Client: The target is the cell filamentation protein Fic from Pseudomonadota. The site mixes greasy and aromatic side chains with threonines and charged groups, so a binder must cover nonpolar surface without stranding polar atoms away from water. My starting point is a 72-residue minibinder.

Target sequence: MVRATGETAQWTLGKITAVRELVEHTAAYVRRVAPKQYSRELIDLIFVQPYCRIENVVEAGIAKRQTASTYLHTLVNAGVLREKPIGLNKLFLNSRFLTVLTQESNQFKKFGAVANVRARRGK

Starting binder: SMEELFKRLVQPYINAAKTEMEFFPKGSKNYKSLESILADFTDLHDNGEKYSEEEKHRILMDRVHELAEIMQ

Folding the sequences together gives this model.
Amino acid sequence: MVRATGETAQWTLGKITAVRELVEHTAAYVRRVAPKQYSRELIDLIFVQPYCRIENVVEAGIAKRQTASTYLHTLVNAGVLREKPIGLNKLFLNSRFLTVLTQESNQFKKFGAVANVRARRGK
Amino acid sequence: SMEELFKRLVQPYINAAKTEMEFFPKGSKNYKSLESILADFTDLHDNGEKYSEEEKHRILMDRVHELAEIMQ
């Protein structure tokens, strides 16, 4: 069935598109709310997989250990990541990314989605 | 290409399975299941050309369901 083959390609493209949209939405948000900690490399890193750790940031050459920890905790405080313990260490979960990866839906919750009323009155 | 896009899609699942294995003792049921899941994701990523598009999607989604159950 031709539609079955086209549906598989559509599914792959749909997931990739949703992830790309989430990356750009996350990047725009972090650049706005945490410009000192923002870099494209950091954003790309937290989308390598839904779990990230301090060593991933260090191994990527983005920052040394102390600064890498500050970056990831800044993203936790901003609501981008959630901190999870694993043994004596910590993981940083990109929950929107995990949802897109594991659920049928390609929808994700926007950052700052409720600002539409108050942002329009920005005086 | 579609093959490059599929590899890009599979990579985060590979990375997630590797990380999830750290939650379980070696030799446990879930650890062994995750080894099998990781092997299939890796095969799809590296050797995807030997599969039809329908086979790639079916295998990926079956193993993603299993991974999601373990992650619960």

Consultant: The structures and outcomes here are all computed predictions, unconfirmed by measurement. The binder meets the target with its first and third helices. Each mutant is built on the running best and compared with it, beginning with your design.

Client: Suppose someone changes binder glutamate 22 to alanine and histidine 57 to phenylalanine. Is that an upgrade for binding?

Consultant: No, a large predicted downgrade. In the starting binder, Glu22 on helix 1 forms a salt bridge with target Arg53, and His57 on helix 3 rests against target Thr8 and Trp11. Alanine cannot make that bridge, but the mutant has no reliable placement, so the cause is uncertain.

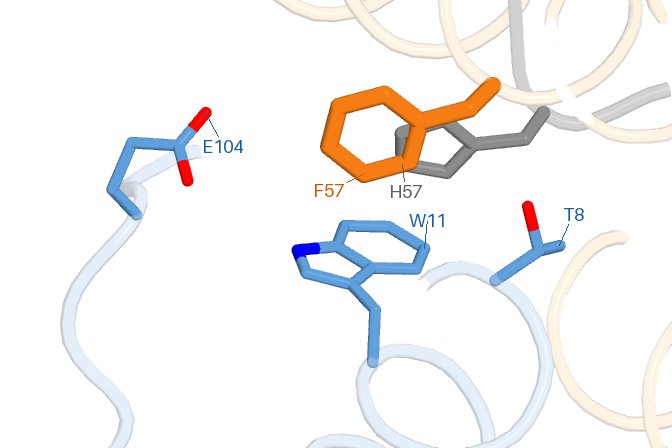
Binder histidine 57 to phenylalanine, with the old side chain gray, the new one orange, and target Thr8, Trp11 and Glu104 blue. Only one of the repeated predictions is pictured each time, with dashes for its possible hydrogen bonds; the text follows the consensus of the predictions, so the two can differ.

Client: With tyrosine 13 to phenylalanine, phenylalanine 23 to leucine and methionine 61 to leucine, does the design keep, gain or lose binding?

Consultant: It is likely to lose a great deal. Binder Tyr13 normally lies against target Leu101 and hydrogen-bonds to its backbone, Phe23 covers target Ile86 and Leu91, and Met61 meets target Trp11. The mutant lacks the hydroxyl for that bond, but its position is too uncertain to trace new contacts.

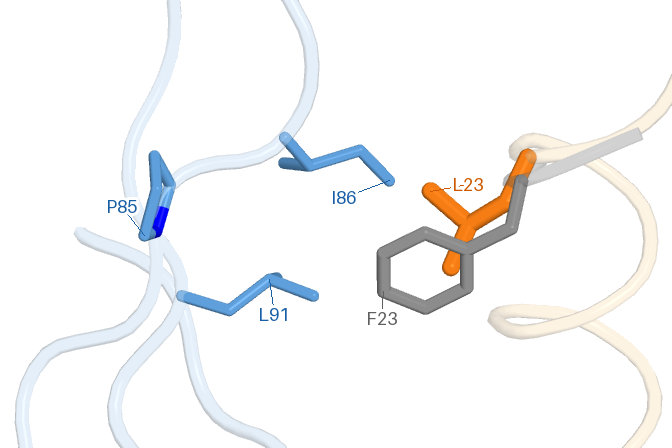
Binder phenylalanine 23 to leucine, overlaid on the earlier pose beside target Pro85, Ile86 and Leu91.

Client: How does tyrosine 13 to arginine with phenylalanine 23 to histidine compare with the running best?

Consultant: Its predicted affinity falls far short, again without a trustworthy bound arrangement. Both mutations put more polar groups where the binder meets leucine and isoleucine, a plausible mismatch, though their effects cannot be separated.

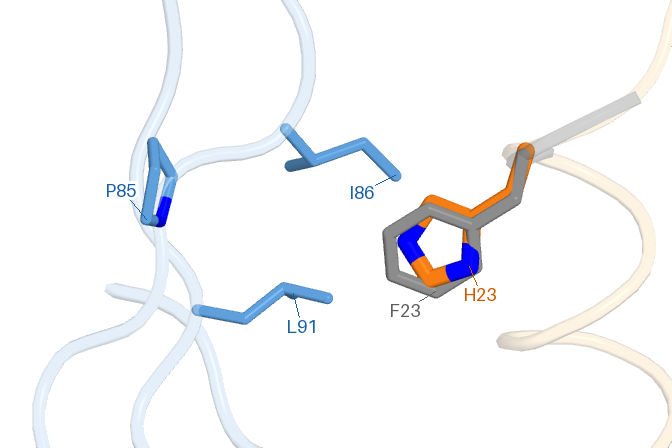
Binder phenylalanine 23 to histidine, overlaid on the earlier pose beside target Pro85, Ile86 and Leu91.

Client: Should I prioritize methionine 2 to tyrosine with glutamate 22 to aspartate?

Consultant: No, predicted binding falls. At the start of helix 1, Tyr2 touches target Ala9 and Thr12 as methionine does, and the shorter Asp22 still pairs with target Arg53. The contacts leave this loss unexplained.

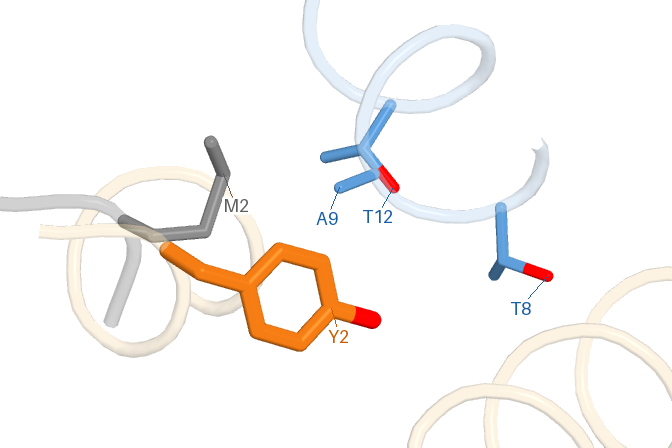
Binder methionine 2 to tyrosine, with target Thr8, Ala9 and Thr12.

Client: Would tyrosine 13 to phenylalanine, glutamate 54 to valine and histidine 57 to leucine be an upgrade?

Consultant: No, a steep computed downgrade. Binder Phe13 stays against target Leu101 but loses the backbone hydrogen bond. On helix 3, Leu57 keeps target Trp11 but drops Thr8, while position 54 remains marginal. Binder Met2 also leaves target Thr12. The missing hydrogen bond is one suspect among several.

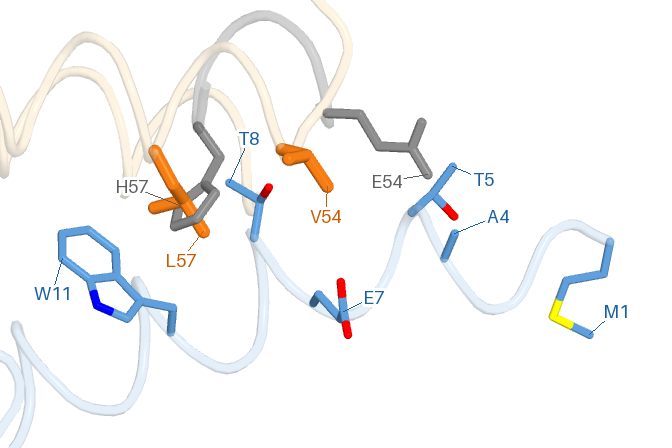
Binder histidine 57 to leucine and glutamate 54 to valine, with target Ala4, Thr5, Thr8 and Trp11.

Client: Does leucine 60 to glutamate with methionine 61 to tryptophan keep, gain or lose binding?

Consultant: It is expected to lose binding. Both helix 3 positions still touch target Trp11, Trp61 adds target Gln103 and Glu104, and binder Met2 gains target Leu13. Perhaps the cost of holding a carboxylate against an aromatic ring outweighs the extra packing.

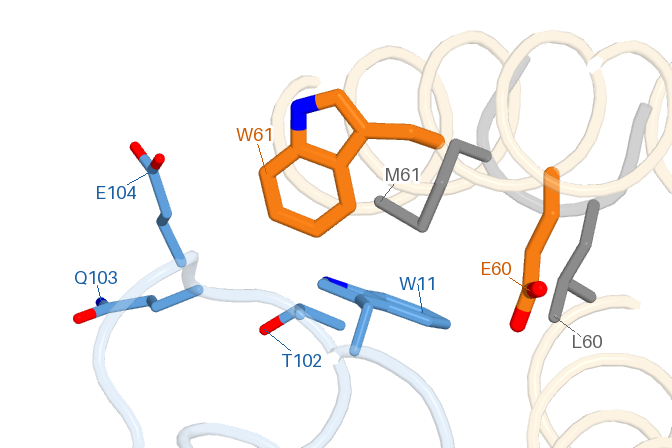
Binder methionine 61 to tryptophan and leucine 60 to glutamate, with target Trp11, Thr102, Gln103 and Glu104.

Client: How does tyrosine 13 to tryptophan alone compare with the running best?

Consultant: It falls far short in modelled affinity. The larger ring spreads across target Pro50, Leu98, Leu101 and Thr102, but gives up the hydrogen bond to the Leu101 backbone. That suggests a well-placed hydroxyl is worth more here than added surface.

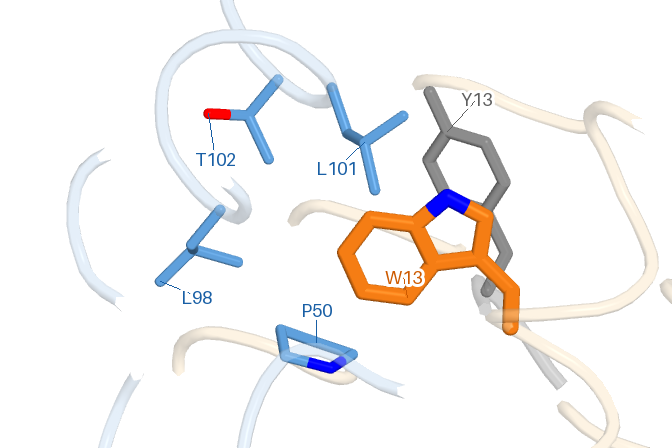
Binder tyrosine 13 to tryptophan, with target Pro50, Leu98, Leu101 and Thr102.

Client: Should phenylalanine 23 to glutamine be a priority?

Consultant: No, predicted binding drops sharply. Glutamine abandons target Ile86 and Leu91 and only grazes target Arg53. Those nonpolar strand residues probably need a hydrophobic cover that an amide cannot supply. The starting design remains the running best.

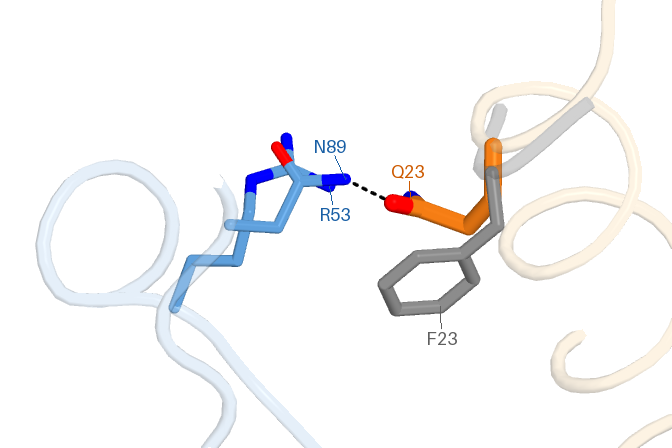
Binder phenylalanine 23 to glutamine, with the old binder overlaid on the new pose near target Arg53 and Asn89.

Client: Suppose I combine methionine 2 to phenylalanine with methionine 61 to tryptophan. An upgrade?

Consultant: Yes, a predicted upgrade, and both mutations carry forward. Binder Phe2 retains target Ala9 and Thr12. Binder Trp61 keeps target Trp11 and extends to Lys15, Gln103 and Glu104, hydrogen-bonding to the last. An indole offers both a broad face and a hydrogen bond donor, which may suit this mixed patch, although Phe2 could share the credit.

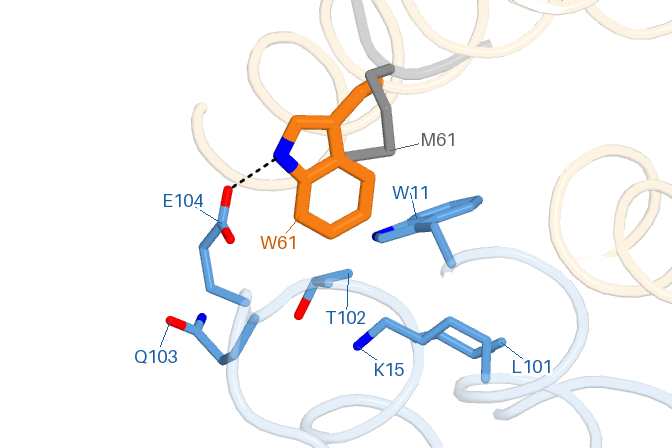
Binder methionine 61 to tryptophan, with target Trp11, Lys15, Gln103 and Glu104.

Client: Is valine 64 to alanine expected to keep, gain or lose binding?

Consultant: It is likely to gain, and Ala64 joins the running best. Valine on helix 3 presses on target Thr102, whereas alanine only brushes it and Leu101. Binder Phe2 trades target Ala9 for Leu13 and binder Pro12 gains target Pro50, while binder Leu5 and Leu9 lose target Ile16 and Trp11, respectively. Less bulk may let the helices settle more comfortably.

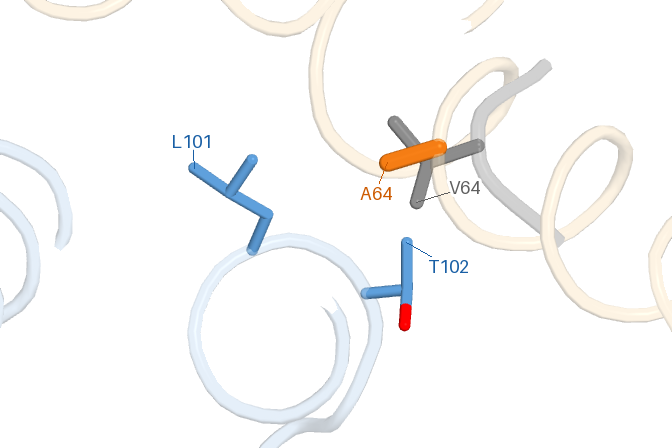
Binder valine 64 to alanine, with target Leu101 and Thr102.

Client: How does tryptophan 61 to arginine measure up against that design?

Consultant: It falls far short in computed affinity. In the running best, Trp61 lies across target Trp11, Thr102, Gln103 and Glu104. Arginine keeps only Glu104, forming a salt bridge, and binder Met71 loses target Leu98. Here the charge pair apparently cannot repay the lost packing.

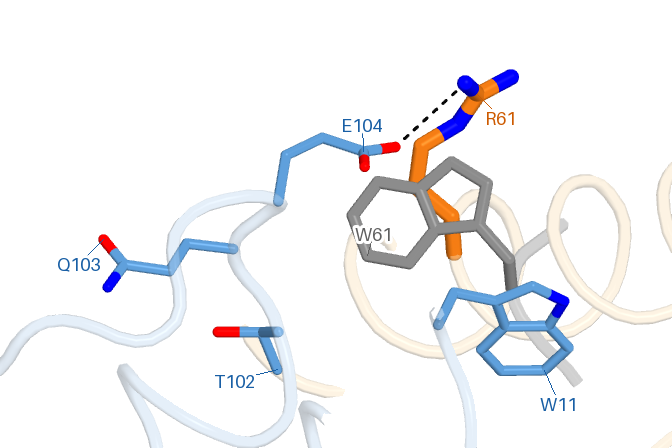
Binder tryptophan 61 to arginine, with target Trp11, Thr102, Gln103 and Glu104.

Client: Should I prioritize phenylalanine 2 to arginine?

Consultant: No, expected binding falls heavily. Phenylalanine sits against target Thr12 and Leu13, while arginine merely skims target Ala9. Binder Pro12 loses target Pro50, though other helix 1 residues pick up target Ile16 and Trp11. A charged group seems poorly suited to this uncharged patch.

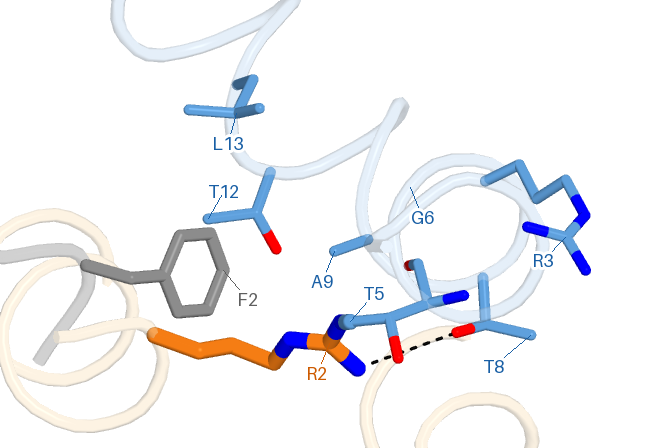
Binder phenylalanine 2 to arginine, with target Ala9, Thr12 and Leu13.

Client: Would leucine 9 to isoleucine, proline 12 to methionine and glutamate 53 to tyrosine be an upgrade?

Consultant: No, a major predicted downgrade. On helix 1, Ile9 preserves contact with target Lys15 and Ile16, while Met12 keeps target Phe97 but exchanges Val48 and Pro50 for Val19 and Leu101. On helix 3, Tyr53 loses target Thr8 and finds no lasting partner. Binder Phe6 gains target Thr12, and binder Thr19 loses target Leu91. Proline's compact fit may matter, but it is not isolated here.

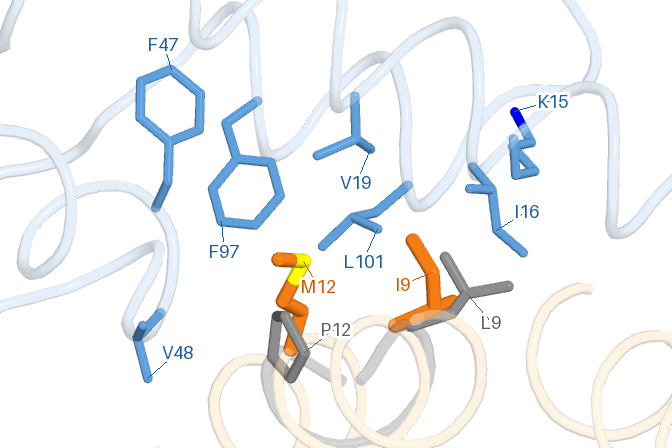
Binder proline 12 to methionine and leucine 9 to isoleucine, with target Lys15, Ile16, Val19, Val48, Phe97 and Leu101.

Client: Take phenylalanine 2 to tryptophan, glutamate 22 to tyrosine and glutamate 54 to glutamine. Is binding kept, gained or lost?

Consultant: A large loss is predicted. Binder Tyr22 forfeits the salt bridge to target Arg53 and the contact with Ile86, scarcely reaching target Asn89. Binder Trp2 keeps target Leu13 and swaps Thr12 for Ala9, while position 54 stays peripheral. The broken charge pair is a plausible contributor.

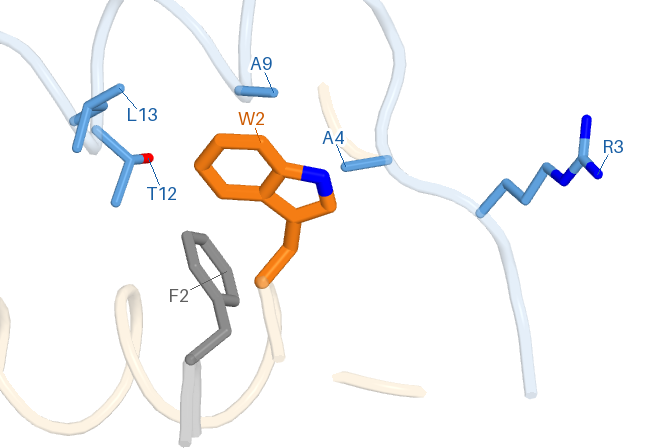
Binder phenylalanine 2 to tryptophan, with target Ala9, Thr12 and Leu13.

Client: How does a mutant with leucine 5 to aspartate, alanine 16 to leucine and tryptophan 61 to arginine compare?

Consultant: It outperforms the running best in predicted affinity, and all three mutations carry forward. On helix 1, Leu5 and Ala16 hardly reach the target. Now Asp5 contacts target Ile16 and forms a salt bridge with target Arg20, while Leu16 nestles against target Tyr51 and Leu98. Binder Glu20 and Phe23 also gain target Tyr51, and binder Phe6 replaces Phe2 on target Thr12.

Meanwhile, binder Arg61 retains only target Trp11, and binder Glu53 and His57 lose target Thr8 and Trp11, respectively. Since the arginine mutation alone fares badly, the helix 1 pair probably compensates for it or changes how it fits.

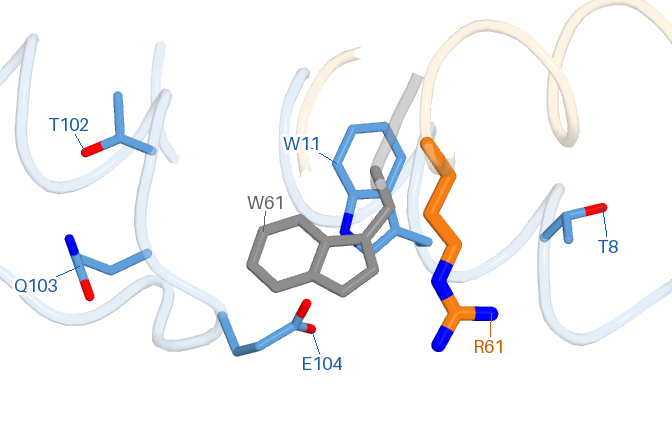
Binder tryptophan 61 to arginine, with target Thr8, Trp11, Thr102, Gln103 and Glu104.

Client: Should I prioritize leucine 60 to serine?

Consultant: There is no particular reason to, as modelled binding is about the same, so Leu60 stays. Serine gives up most of leucine's contact with target Trp11. Binder His65 gains target Glu104, while binder Thr19, Glu22 and Phe23 lose target Leu91, Ile86 and Lys84, respectively. A large side chain seems dispensable here.

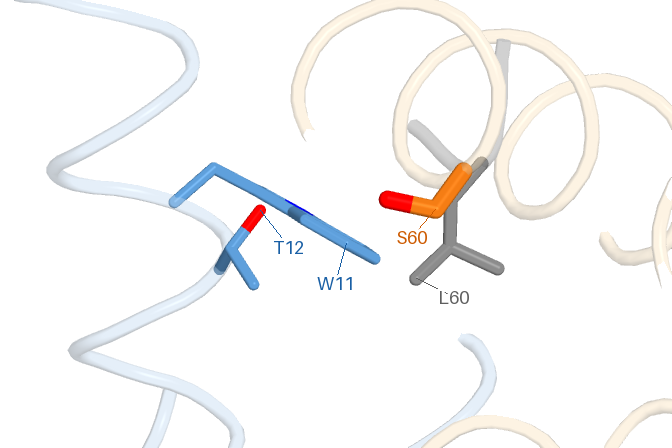
Binder leucine 60 to serine, with target Trp11 and Thr12.

Client: Which design is best overall?

Consultant: The one carrying Phe2, Asp5, Leu16, Arg61 and Ala64. It is predicted to bind far better than the start, and its interface is modelled with confidence.

Final binder: SFEEDFKRLVQPYINLAKTEMEFFPKGSKNYKSLESILADFTDLHDNGEKYSEEEKHRILRDRAHELAEIMQ

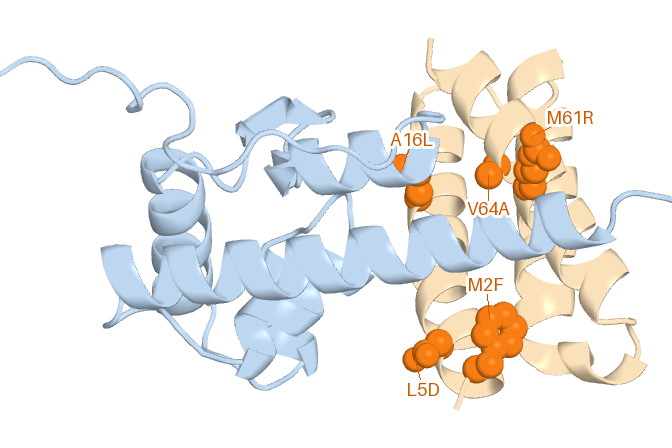
The final complex, with the target pale blue, the binder pale orange, and side chains that differ from the start as orange spheres.

Client: What does this target want from a binder?

Consultant: The predictions favor a first helix that combines hydrophobic cover with well-placed polar groups. Single mutations support Tyr13, whose hydroxyl can reach the target's Leu101 backbone, Phe23 over target Ile86 and Leu91, and Phe2 against target Leu13. Combined mutations suggest acids at binder positions 5 and 22, facing target Arg20 and Arg53, along with compact Pro12 and a leucine at 16 against target Tyr51 and Leu98.

On helix 3, they favor small Ala64 and, less certainly, His57, which hydrogen-bonds to target Thr12 in the final design. Binder position 60 tolerates serine, though glutamate is suspect. At 61, tryptophan beats arginine in the only direct comparison, and arginine succeeds only alongside Asp5 and Leu16.

They argue against replacing Tyr13, putting polar side chains at 2 or 23, or removing the acid at 22, and against assuming that a bulkier residue helps just because it touches more of the target.